A helical methionine lay in the middle of our site, with side chains from all three CDRs of a nanobody gathered around it. It belonged to the target, a DUF952 domain-containing protein from leotiomyceta. The structures and binding effects that follow were estimated by computation, and only experiments could confirm them.

The target sequence was: MAWSPPSPLPKYLYKILPTAPPSPIPETYPPSDLDKQDGFVHLSNAEQVPKIAGMFFAQAASLWVLKLRFSPQFEANTRWEGPMDGCAHLYGEFGAADVEGAREFTRPTVGGDGAESWASSMAQRDEEHAWLE

The starting nanobody was: QVQLQESGGGLVQPGGSLRLSCAASGFTLIDYIMSWVRQAPGEGREWVSYIYGPAGTTYYARSVKGRFTIARDNVKNTLYLLMDSLKSDDTAVYYCARERKGESFSLRSLHWGQGTQVTVSS

Predicted complex (target, then binder):
């Protein structure tokens, strides 16, 4: 089911990765197996990133996030679909020109925190300009 | 074999309530993200609610938040959707679904039940 785009549109969308992205970032970023299967790139807004991490990366001690500029060309190929009142699905490609940054997030696995530990580990309390925005 | 069997649908008046059940076999509910997904006539599928993790963390679509409650009984291996204050817009086939491991939600990766019809009409 397609949702109306959010208003206002986000300035950034994020790609969550299980491992470090290629360095340098390729001109055309290779789709994951899931993206290939579904026919679009799975993206998240800032609020969705910790939730997706908690759901799908609950057993991981680290993950990476690509921060993507949400340009008009990018927007033209983006649909808002699925759960969480609409996830951004890019029906197209992105690459190095779209990437503002990449960041590893880590959490301790010993002393085990459940899904909440990604929310805590990704919290940006007291940051003037949060990286997830 | 993974199997999901929904029940509890029916015809109900606006403002009414229903409880949907989903009996699961071939896997343990607590180990997966479990979802209720609905499909109205002529429309795409919509995630209504999901539950995951040992603590039972829940999420609801904006259209149902405050009216619907997802729950699971890990002893009976059964997922529930408690629906209150039903509206005509809630008319749909409701599916119990299991998300597989991955990097995000995916309709193509879900294991689905057969669905149960909910009709809200006077």
């Amino acid at each position: 089911m397609a949702w109306s785009p959010p208003s206002p549109l986000p300035k950034y969308l994020y790609k969550i990765l299980p491992t470090a992205p290629p360095s340098p970032i390729p001109e055309t970023y290779p789709p994951s197996d899931l993206d290939k299967q579904d026919g679009f790139v799975h993206l998240s807004n800032a609020e969705q990133v910790p939730k997706i991490a908690g759901m799908f990366f609950a057993q991981a001690a680290s993950l990476w996030v690509l921060k993507l500029r949400f340009s008009p060309q990018f927007e033209a190929n983006t649909r808002w679909e699925g759960p969480m009142d609409g996830c951004a699905h890019l029906y197209g490609e992105f690459g190095a020109a779209d990437v503002e940054g990449a960041r590893e997030f880590t959490r301790p696995t010993v002393g085990g925190d459940g899904a909440e530990s990604w929310a805590s580990s990704m919290a940006q309390r007291d940051e003037e300009h949060a990286w997830l925005e | 074999q993974v199997q999901l069997q929904e029940s509890g649908g029916g015809l109900v008046q606006p403002g009414g309530s229903l409880r949907l059940s989903c009996a699961a076999s071939g896997f343990t509910l607590i180990d997966y993200i479990m979802s209720w997904v609905r499909q109205a006539p002529g429309e795409g599928r919509e995630w209504v609610s999901y539950i995951y993790g040992p603590a039972g963390t829940t999420y609801y679509a904006r259209s149902v938040k405050g009216r619907f409650t997802i729950a699971r009984d890990n002893v009976k291996n059964t997922l529930y959707l408690l629906m209150d204050s039903l509206k005509s817009d809630d008319t749909a086939v409701y599916y119990c679904a299991r998300e597989r491991k991955g990097e995000s939600f995916s309709l193509r990766s879900l294991h689905w039940g057969q669905g149960t019809q909910v009709t809200v009409s006077s």

Numbering ran sequentially along each chain, without an antibody scheme. That methionine, target M55, met binder I33, Y50, Y52, Y59 and F105. Elsewhere, CDR3 hydrogen-bonded to target Q37 and D38, and framework R62 formed a salt bridge with target D85. Each round swapped binder residues in the reference, meaning the best design so far.

## Round 1

We began with E103I and F105W in CDR3, which gave a far poorer predicted binder. E103 had rested against target P18 and F57, and F105 among target I52, M55, F56, P83 and M84. The variant could not be placed reliably. Tryptophan may have crowded that hydrophobic pocket, but either swap could have been responsible.

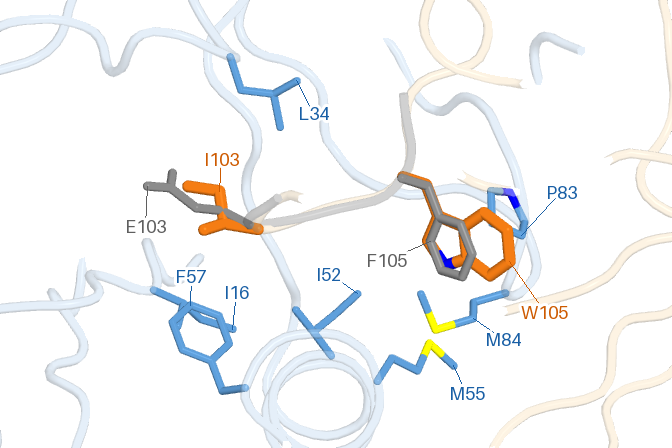
F105W and E103I near target I52, M55, F57 and P83, with old side chains gray, new ones orange and target residues blue. Here and below, any dashes link polar atoms that lie close in one sampled model; some don't hold up in repeat predictions, and the text doesn't count them.

## Round 2

I33M in CDR1 came with S104W in CDR3, and predicted binding was much poorer. I33 had touched target M55 and F56, while S104 lay against target H42. With no dependable pose, the effects of a flexible methionine and a bulky tryptophan remained unresolved.

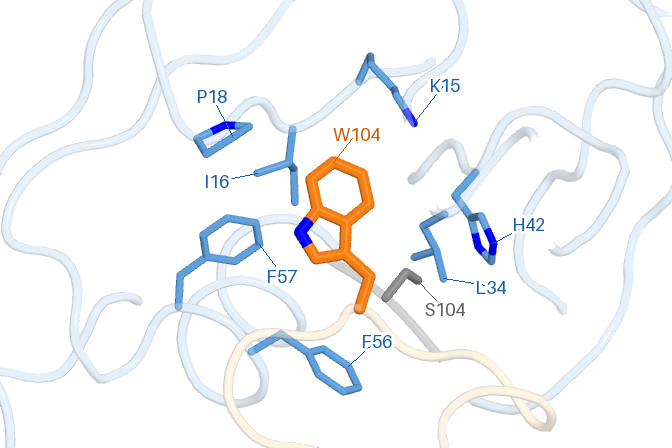
S104W beside target I16, L34, H42 and F56.

## Round 3

The CDR3 pair G102I and S106K also made a far poorer predicted binder, with no convincing placement. G102 had only grazed target F56, and S106 had hydrogen-bonded to target D38. Perhaps the loop needed glycine's flexibility, or lysine was too long to replace serine's bond.

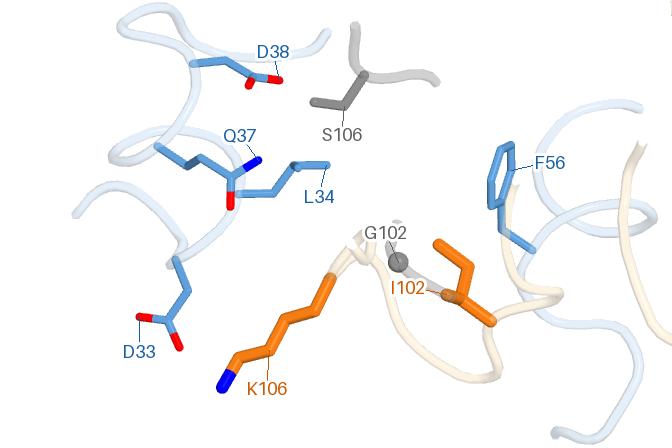
S106K and G102I, laid onto the earlier pose, near target Q37, D38 and F56.

## Round 4

S104Y alone produced a better predicted binder, which became the reference. Serine had contacted target H42. Tyrosine kept that contact, reached target I16 and I52, and hydrogen-bonded to the I16 backbone. Its ring apparently filled spare room while delivering a hydroxyl to a polar partner.

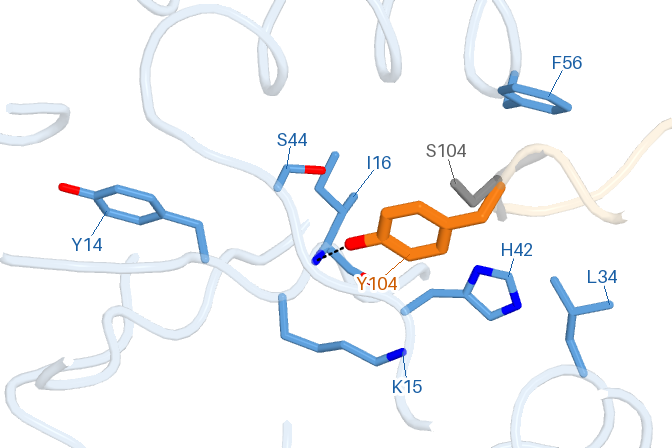
S104Y among target Y14, I16, H42 and F56.

## Round 5

With F105T, the nanobody was a much poorer predicted binder. Phenylalanine had nestled against target I52, M55, F56 and P83, whereas the variant had no trustworthy pose. Small, polar threonine probably could not cover that greasy surface.

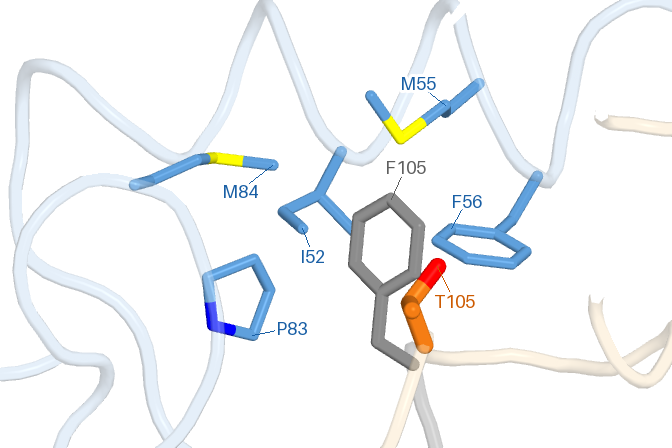
F105T facing target I52, M55, F56 and P83.

## Round 6

Next came Y52L in CDR2 and E103L in CDR3, together a far poorer predicted binder. Y52 had leaned on target M55, and E103 on target P18 and F57. Leucine might seem suited to such nonpolar partners, but the pose was too uncertain to explain the loss.

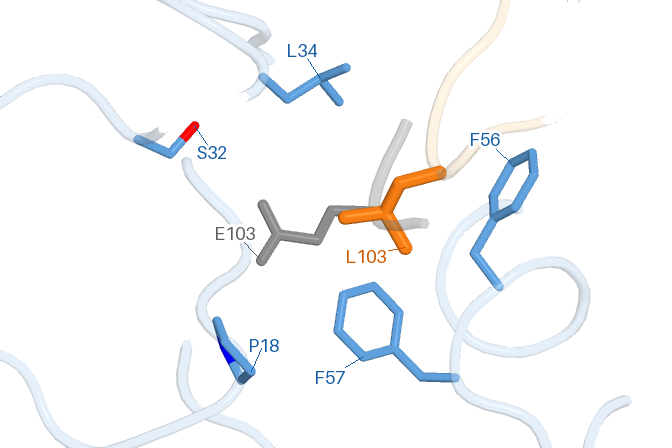
E103L near target P18, F56 and F57.

## Round 7

F105Y added a hydroxyl and yielded a poorer predicted binder. The tyrosine hydrogen-bonded to target H89 and, through its backbone, to target H42, but left target M55. Binder R100 and L107 gained contacts, while S106 lost a bond to target Q37. The new interactions apparently did not repay those surrendered.

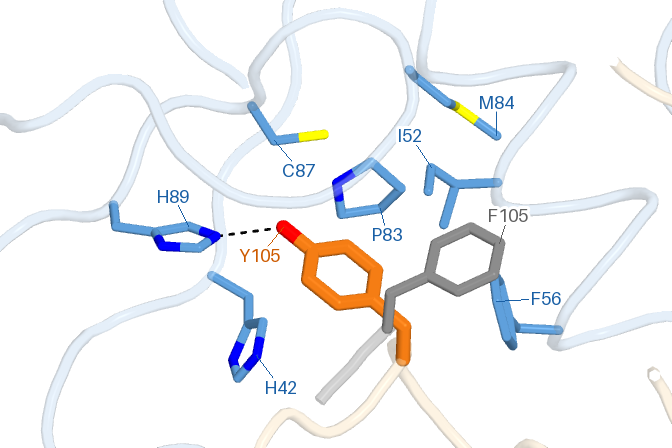
F105Y with target H42, F56, C87 and H89.

## Round 8

Combining P54S in CDR2 with K101G in CDR3 gave a better predicted binder, and both swaps were carried forward. Neither position touched the target consistently before or after, so contacts did not explain the gain. Removing a proline or adding a glycine may have let a loop settle more comfortably.

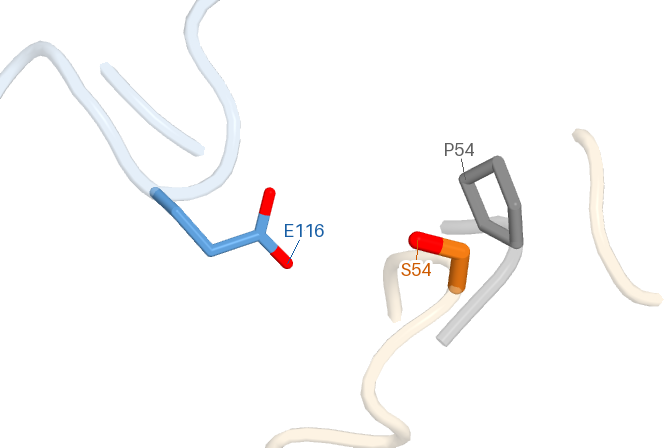
P54S shown with target E116.

## Round 9

Y52I with S106N left predicted binding far poorer and the pose undetermined. The swaps removed a ring from target M55 and a hydroxyl from target D38. Asparagine's amide offered hydrogen bonds too, but its longer reach may not have fitted, or the missing ring may have mattered more.

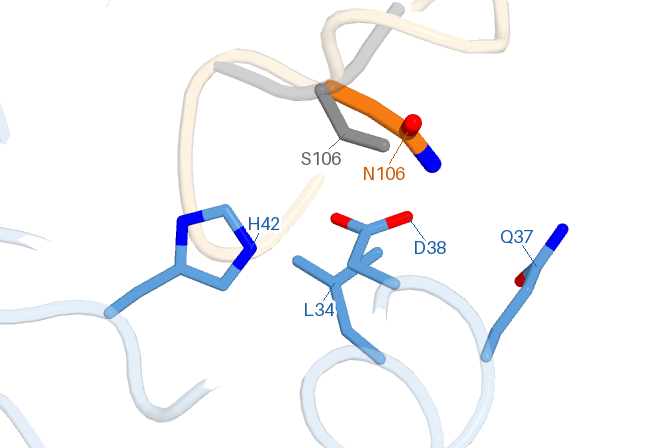
S106N beside target L34, Q37 and D38.

## Round 10

T57F in CDR2 and R100N in CDR3 made a better predicted binder, our new reference. Neither original residue had held a lasting contact. The new phenylalanine lay against target E116, while N100 still had no regular partner. Either the added packing or the removal of a charge could have helped.

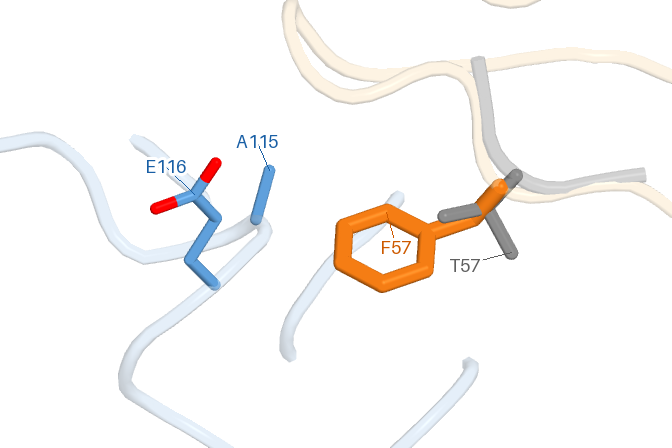
T57F next to target A115 and E116.

## Round 11

F105Y returned alongside S109D, and the result was a much poorer predicted binder. Y105 again bonded to target H89, giving up target M55 and M84. Serine 109 had hydrogen-bonded to target Q37, which aspartate merely brushed. Both the hydrophobic pocket and its polar neighbourhood seemed to suffer.

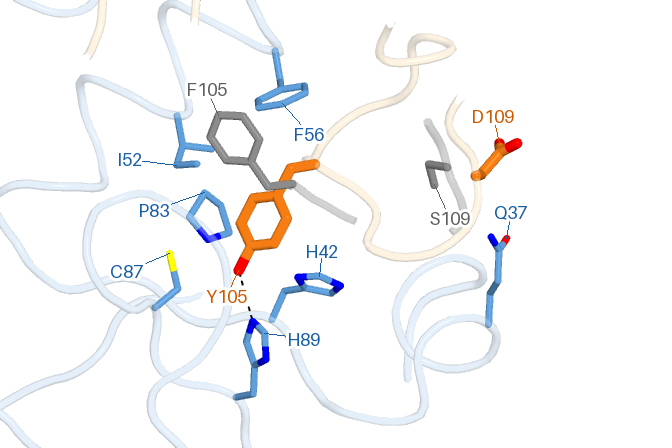
F105Y and S109D with target Q37, H42, F56 and H89.

## Round 12

Pairing Y52I with S109K produced a far poorer predicted binder. The isoleucine kept target M55 but lost target A115, and the lysine exchanged a hydrogen bond to target Q37 for contact with target L34. Binder Y50, F57 and Y104 also shed contacts, suggesting a wider disturbance.

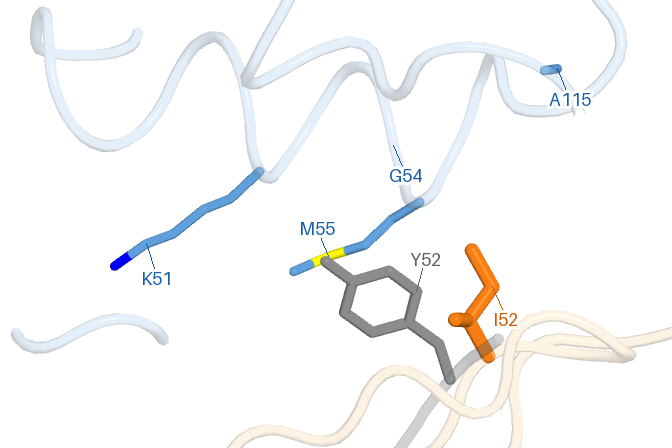
Y52I near target G54, M55 and A115.

## Round 13

After F57N, the nanobody was a comparable predicted binder, so the reference kept phenylalanine. Packing against target E116 became a hydrogen bond to it, and binder Y52 lost target A115. This position evidently did not require an aromatic ring.

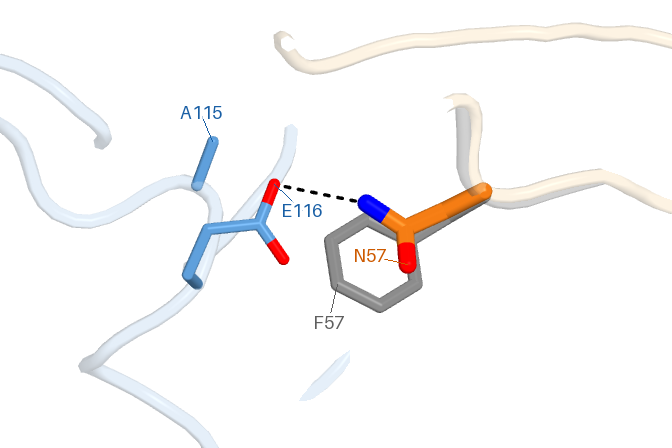
F57N alongside target A115 and E116.

## Round 14

E99W and E103W put two tryptophans into CDR3, making a much poorer predicted binder. They found only the glutamates' partners: target F56 for position 99, and target P18 and F57 for 103. Meanwhile, binder Y104 stopped packing against target I16, and Y50 and Y52 lost contacts too. The added bulk may have displaced them.

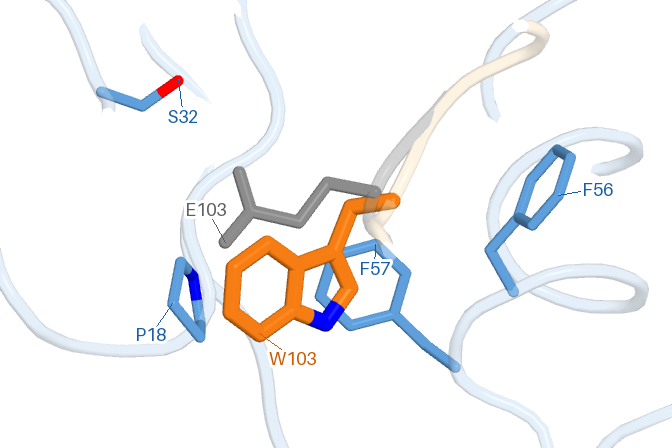
E103W by target P18, S32 and F57.

## Round 15

G53V in CDR2 plus F105A gave a far poorer predicted binder that could not be positioned with confidence. G53 had only skimmed target A115, whereas F105 had occupied the pocket around target M55. Alanine probably left a cavity, although valine could also have strained CDR2.

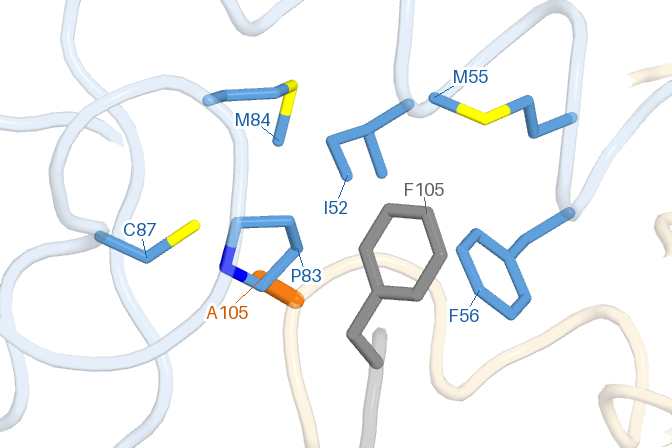
F105A, laid onto the earlier pose, amid target I52, M55, F56 and M84.

## Round 16

On its own, F105K made predicted binding much poorer. No reliable pose emerged to replace the ring's contacts with target I52, M55, F56, P83 and M84. Burying a charge among those nonpolar residues was probably too costly.

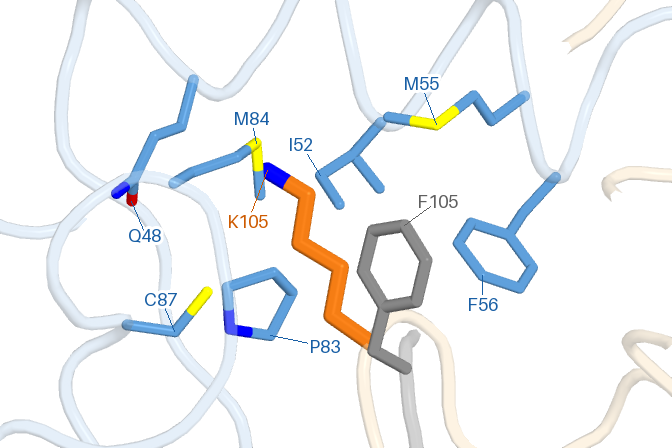
F105K, laid onto the earlier pose, near target I52, M55, F56 and P83.

## Round 17

The Y104W variant was a far poorer predicted binder. Tryptophan kept target H42, L43 and I52, added S44 and C87, and hydrogen-bonded to H42. However, it lost both the packing and the backbone bond at target I16, suggesting that tyrosine's particular reach mattered more than aromatic size.

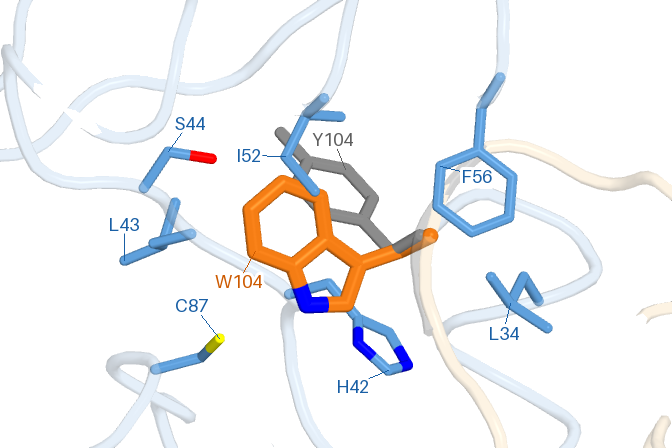
Y104W among target H42, L43, S44 and I52.

## What the predictions favored

The best design came from round 10 and carried P54S, T57F, R100N, K101G and S104Y. It was a far better predicted binder than the start, with a confidently modelled interface.

Its sequence was: QVQLQESGGGLVQPGGSLRLSCAASGFTLIDYIMSWVRQAPGEGREWVSYIYGSAGFTYYARSVKGRFTIARDNVKNTLYLLMDSLKSDDTAVYYCARENGGEYFSLRSLHWGQGTQVTVSS

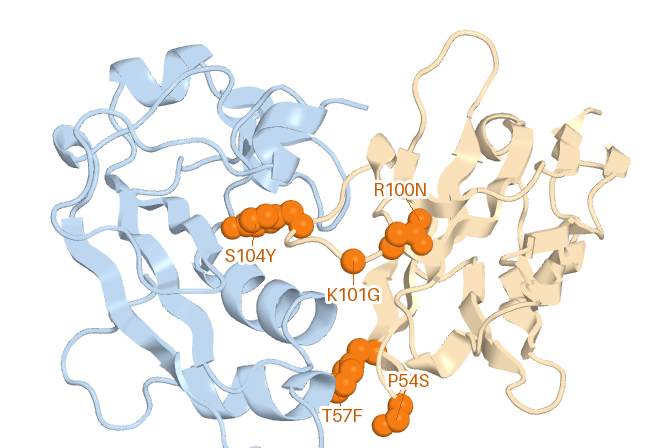
The final complex, with the target pale blue, the binder pale orange and side chains changed from the start as orange spheres.

So what did this target want? The predictions favored two neighbouring rings in CDR3: tyrosine at 104, reaching the backbone of target I16, and phenylalanine at 105, seated in the hydrophobic pocket by target M55. Single swaps supported both choices.

Around them, the best design kept binder I33, Y50 and Y52 on target M55, small hydroxyl side chains at 106 and 109 facing the target's Q37 and D38 patch, and R62 paired with target D85. These were untested or changed only in pairs, so their individual importance was less certain. Binder position 57 accepted either a ring or an amide against target E116, and swaps without direct contacts could also help.

The predictions disfavored tryptophan at 104 and small, charged or hydroxyl-bearing replacements at 105. With the caution due to paired swaps, they also argued against hydrophobic replacements for E103, removing the ring at 52, or enlarging the serines at 106 and 109.